How does a protein grip a surface made largely of polar side chains and backbone, when water already offers those groups hydrogen bonds? That is the problem at this site on a bacterial molybdopterin synthase sulfur carrier subunit, where helices and neighbouring loops present acids, amides and a few nonpolar patches. Our binder is a nanobody. Every structure and binding effect described here is computed, and none is measured.

Target sequence: MATIFIPPSLQPLTDGVEKVELDVARVGDAVHSLEQQFPGIANRLCDGDQLAAGLQVSVDGSVRSMGLLSPLGTDSEVHFLPAIGGG

Starting nanobody: EVQLVESGGGLVQPGGSLRLSCAASGFHFFFYVMSWVRQAPGKGLEWVATIYYGDGTTDYVDSVKGRFTISRDNAKKSLYLQMNSLRAEDTAVYYCAKITSRDGIPRIDYRGQGTLVTVSS

Numbering runs sequentially along each chain and follows no antibody scheme. Of the nanobody's binding loops, CDR1 reaches across the target's helices to the loop from Cys46 to Asp49, CDR2 meets target Asp29 and His32, and CDR3 meets target Gln36.

What happens if the binder takes His28→Asn in CDR1 together with Thr100→Leu in CDR3?

Result: Predicted affinity stays about the same, and the starting design is retained. Binder His28 rests against target Ala42, Asn43 and Cys46, with hydrogen bonds to Asn43 and the Gly48 backbone; asparagine keeps only the Ala42 contact. Binder Leu100 replaces a hydrogen bond to target Gln36 with packing. The mutations could both be neutral, or they could cancel.

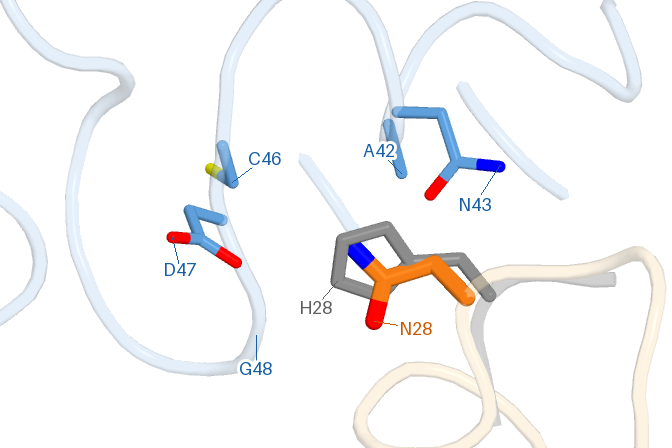
His28→Asn beside target Ala42, Asn43 and Cys46 to Gly48, with the old side chain gray, the new one orange and target residues blue. Only one of the repeated predictions is pictured each time, with dashes for its possible hydrogen bonds; a bond that most other predictions lack is treated as absent in the text.

What does His28→Asn do alone?

Result: Computed binding goes down sharply, and the model cannot place the nanobody with confidence. The shorter amide probably cannot span the target's helix and loop as histidine does. By comparison, Leu100 appears to offset this loss in the previous round.

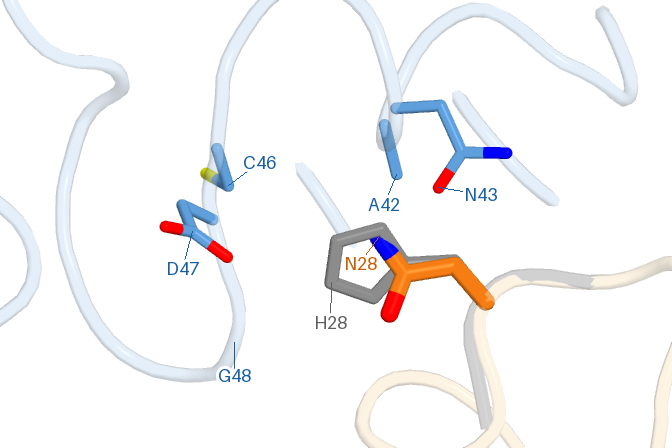
His28→Asn laid onto the earlier design's pose, near target Ala42, Asn43 and Cys46 to Gly48.

Staying in CDR1, how does Tyr32→Leu fare?

Result: The variant is far less likely to bind, by the model. Binder Tyr32 lies against Glu35 on the target's helix and hydrogen-bonds to it, whereas the leucine variant has no reliable placement. Leucine lacks both the flat ring and the hydroxyl, and either loss could matter.

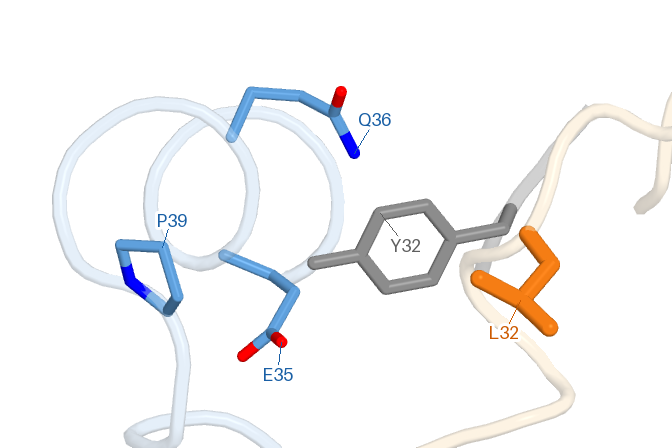
Tyr32→Leu superimposed on the earlier pose, with target Glu35, Gln36 and Pro39.

What follows from Tyr53→Trp, in CDR2?

Result: Predicted affinity increases, making this the best design so far. Tyrosine hydrogen-bonds to target Asp29 and leans on His32. Tryptophan covers target Gly28, Asp29 and His32 and hydrogen-bonds to His32 instead, while binder Phe31 gives up its Gly28 contact. The broad indole plausibly suits the open patch that a glycine leaves on a helix.

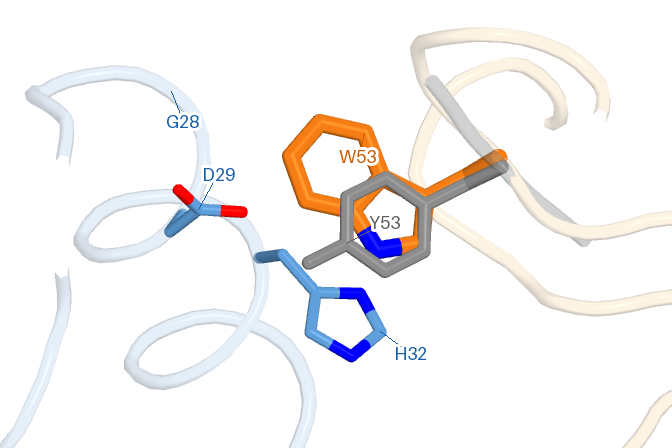
Tyr53→Trp with target Gly28, Asp29 and His32.

With Trp53 in place, what is the effect of Thr100→Leu?

Result: Computed binding goes up, and Leu100 is carried forward. In this background threonine only grazes target Gln36, whereas leucine sits against it. Glutamine has methylene groups beneath its polar tip, and covering them may outweigh the contact that binder Arg102 loses with target Gln37.

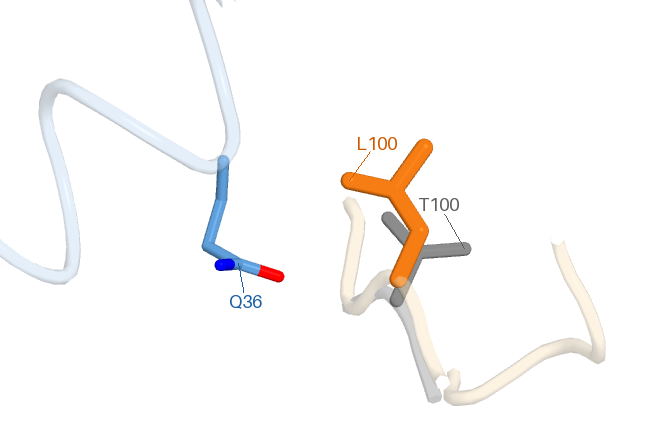
Thr100→Leu beside target Gln36.

How does a small polar residue compare at that position, in Leu100→Ser?

Result: Predicted affinity is lower, so leucine stays. Serine hardly reaches target Gln36. Binder Tyr32 gains contact with that glutamine, but apparently cannot replace the cover that leucine provides.

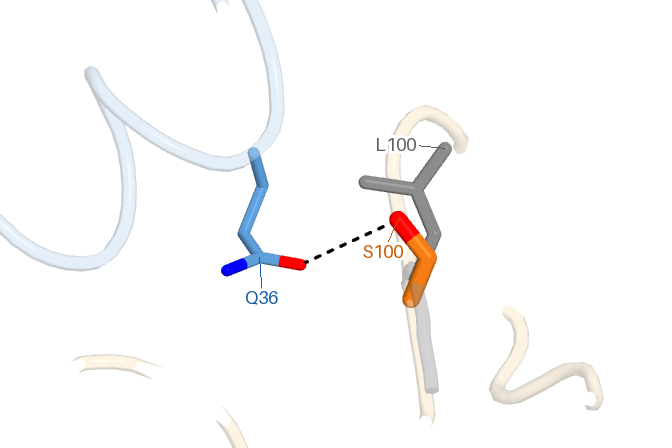
Leu100→Ser beside target Gln36.

What if a CDR1 ring acquires a hydroxyl, through Phe30→Tyr?

Result: Computed binding is essentially unchanged, and Phe30 remains. Either ring lies against Gly48 and Asp49 in the target's loop, so the hydroxyl seems tolerated without adding anything. Elsewhere, binder Trp53 loses its hydrogen bond to target His32.

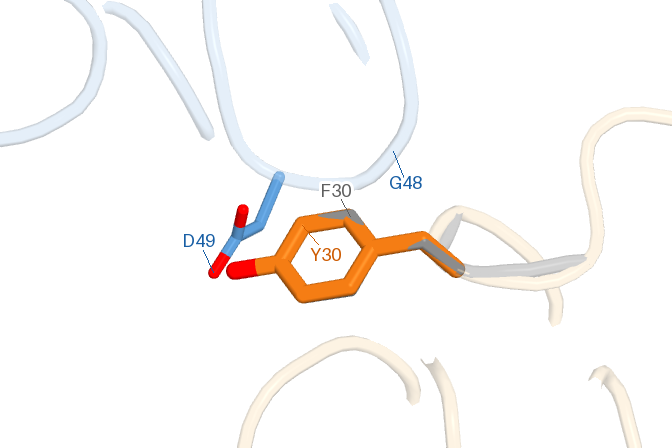
Phe30→Tyr with target Gly48 and Asp49.

What comes of pairing Tyr52→Lys in CDR2 with Ser101→Thr in CDR3?

Result: The model finds this variant more likely to bind, and both mutations enter the best design so far. Neither tyrosine nor lysine at binder position 52 makes a lasting target contact, and Thr101 keeps serine's backbone hydrogen bond to target Gln36. The contacts do not explain the gain, and neither mutation can be credited alone.

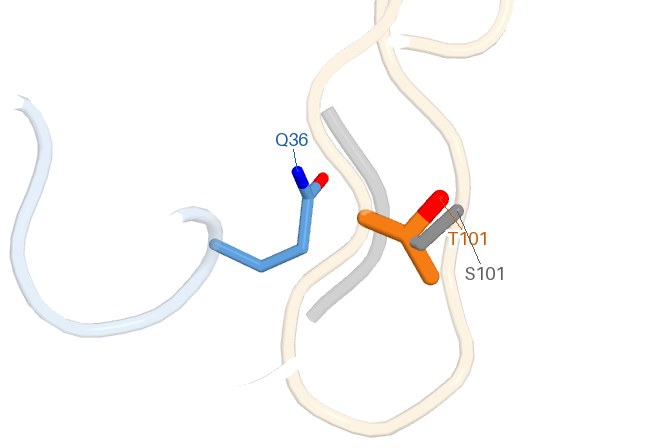
Ser101→Thr beside target Gln36.

Back in CDR1, what does exchanging rings through Phe30→His do?

Result: Predicted affinity decreases steeply. Histidine still lies against target Gly48 and Asp49, so the contacts alone give no reason. Its ring is smaller and more polar, and may cost more to remove from water while covering the loop less well.

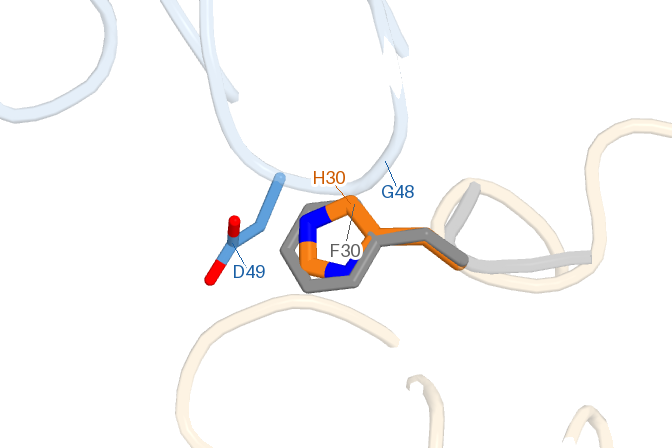
Phe30→His with target Gly48 and Asp49.

How does the design respond to a charge in CDR1, from Val33→Asp?

Result: Predicted affinity is higher, and Asp33 is kept. Valine just brushes target His32, and aspartate has no persistent target contact. Its neighbours change, however: binder Phe31 moves its backbone hydrogen bond from target His32 to Gln36, and binder Tyr32 gains packing against Gln36. Phe31 also loses a contact with target Gly28, which it makes again in the design entering this round. The benefit may therefore be indirect, arising from how CDR1 sits.

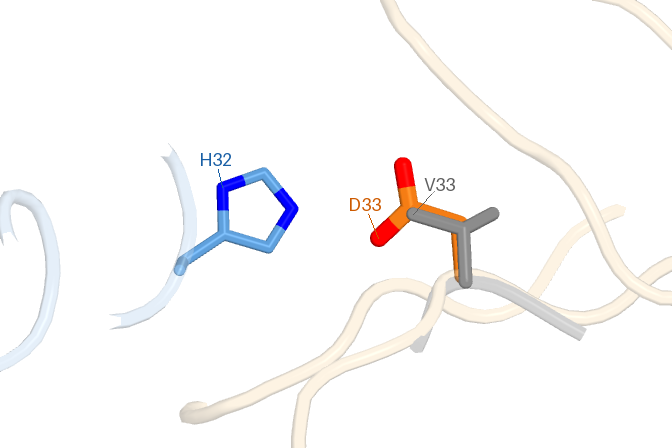
Val33→Asp near target His32.

What about Trp53→Arg, which puts a positive charge near target Asp29?

Result: Computed binding goes down a long way, with no dependable structure for the complex. A salt bridge is conceivable, but the mutation removes the indole that covers target Gly28, Asp29 and His32 and hydrogen-bonds to His32. Since tyrosine also gives a defined interface, an aromatic face seems more useful here than an opposite charge.

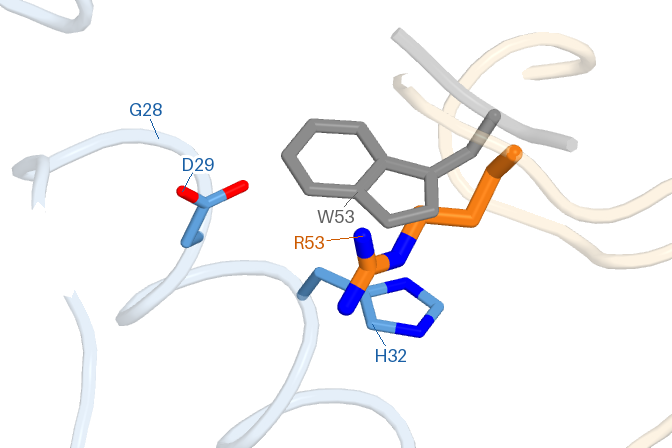
Trp53→Arg laid onto the earlier pose, with target Gly28, Asp29 and His32.

In CDR3, what is the consequence of Leu100→Glu?

Result: By the model, the nanobody is much less likely to bind. Glutamate scarcely meets target Gln36, where leucine packs. Binder Tyr32 also loses its Gln36 contact, and binder Arg102 its hydrogen bond to the target's Gln37 backbone. A carboxylate probably prefers water to this position, where leucine also outperforms polar serine and threonine.

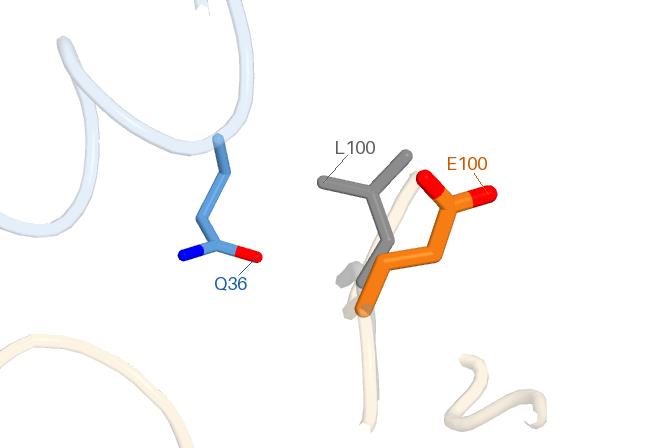
Leu100→Glu beside target Gln36.

Suppose an amide faces the target's loop, through Phe30→Asn: what then?

Result: Predicted affinity is far lower. Asparagine hydrogen-bonds to target Asp49 but gives up the ring's packing on Gly48 and Asp49. Binder His28 now touches target Gly48, yet loses its Cys46 contact and its hydrogen bonds to Asn43 and the Gly48 backbone. The new bond seems poor compensation for lost packing and an unsettled neighbour.

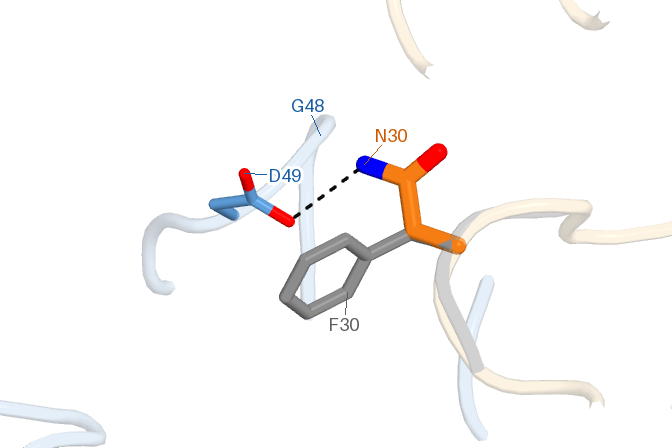
Phe30→Asn with target Gly48 and Asp49.

Where does Tyr32→Val, a short branched side chain in CDR1, leave the design?

Result: Computed binding goes down markedly. Valine only skims target Glu35, without tyrosine's hydrogen bond or its packing against Glu35 and Gln36. Binder His28 and Phe31 gain other contacts, but lose their hydrogen bonds to target Asn43 and Gln36, respectively. Valine is probably too short to do tyrosine's job, and it has no hydroxyl to offer.

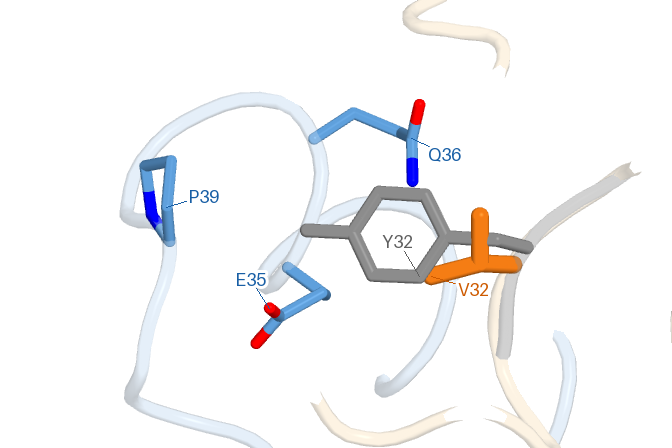
Tyr32→Val with target Glu35, Gln36 and Pro39.

What happens when His28→Asn comes with Thr101→Leu in CDR3?

Result: Predicted affinity decreases, and neither mutation is kept. Binder Asn28 retains the contact with target Ala42 and the hydrogen bond to Asn43, but loses histidine's reach to Cys46, Asp47 and Gly48. Binder Leu101 preserves the backbone hydrogen bond to target Gln36. Elsewhere, binder Tyr32 parts from Gln36, and Arg102 from the target's Gln37 backbone. Earlier rounds cast suspicion on Asn28, although this one cannot separate the mutations.

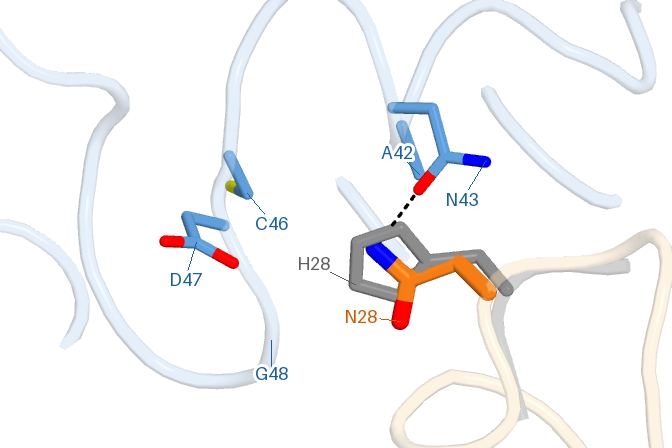
His28→Asn with target Ala42, Asn43 and Cys46 to Gly48.

How does Tyr32→Leu behave now that binder Asp33 is its neighbour?

Result: Predicted affinity is again much lower, and the model settles on no trustworthy arrangement. The mutation removes the tyrosine that hydrogen-bonds to target Glu35 and lies against Glu35 and Gln36. Together with the valine round, this suggests that nonpolar bulk alone is not enough.

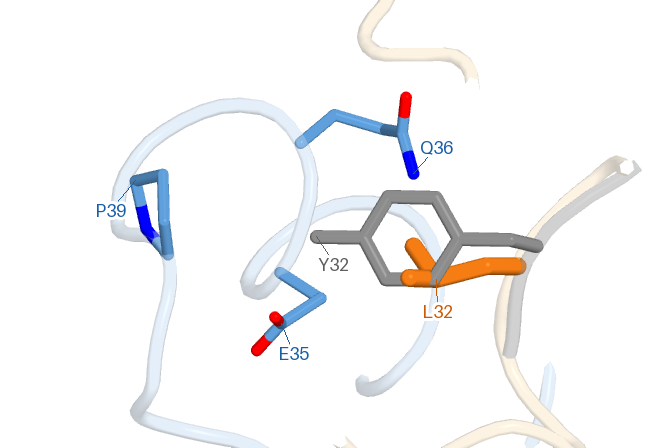
Tyr32→Leu overlaid on the earlier pose, near target Glu35, Gln36 and Pro39.

What does Phe30→Lys do, with target Asp49 close by?

Result: Computed binding goes down heavily, and the nanobody's placement becomes uncertain. Lysine could in principle pair with the aspartate, but a flexible charged chain is probably a poor substitute for a ring lying against target Gly48 and Asp49.

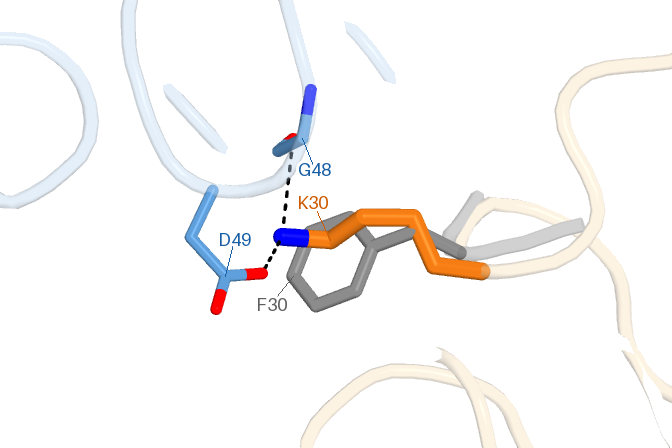
Phe30→Lys laid onto the earlier pose, with target Gly48 and Asp49.

The best design overall carries Val33→Asp, Tyr52→Lys, Tyr53→Trp, Thr100→Leu and Ser101→Thr. Its predicted affinity is far higher than that of the start, and its interface is modelled with confidence.

Final nanobody: EVQLVESGGGLVQPGGSLRLSCAASGFHFFFYDMSWVRQAPGKGLEWVATIKWGDGTTDYVDSVKGRFTISRDNAKKSLYLQMNSLRAEDTAVYYCAKILTRDGIPRIDYRGQGTLVTVSS

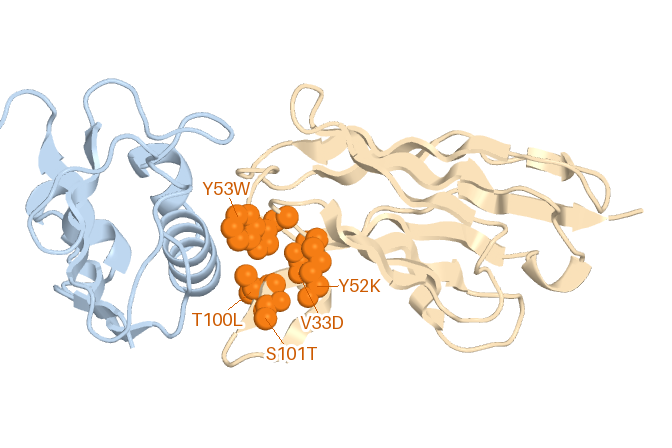
The whole final complex, with the target pale blue, the binder pale orange and side chains that differ from the start as orange spheres.

So what does this target want from a binder? The predictions favor rings and nonpolar packing laid over its polar surface, supported by hydrogen bonds. In CDR1 they favor histidine at 28 to bridge target Asn43 and the nearby loop, phenylalanine or tyrosine at 30 against target Gly48 and Asp49, and tyrosine at 32 for target Glu35. Binder Phe31 lies against target Val31, His32, Ala42 and Cys46, although no round tests it.

In the other loops, they favor tryptophan at 53 over target Gly28, Asp29 and His32, and leucine at 100 against target Gln36. The backbone of binder residue 101 also bonds to Gln36, and the untested Arg102 bonds to the target's backbone at Gln36 and Gln37. Binder Asp33 is favored without a steady contact of its own, and Lys52 and Thr101 are supported only as a pair.

The predictions argue against asparagine at binder position 28, histidine, asparagine or lysine at 30, aliphatic residues at 32, arginine at 53, and small polar or acidic residues at 100. Although the site is rich in acids, replacing a well-packed ring with a positive charge sharply lowers predicted affinity wherever it is tried.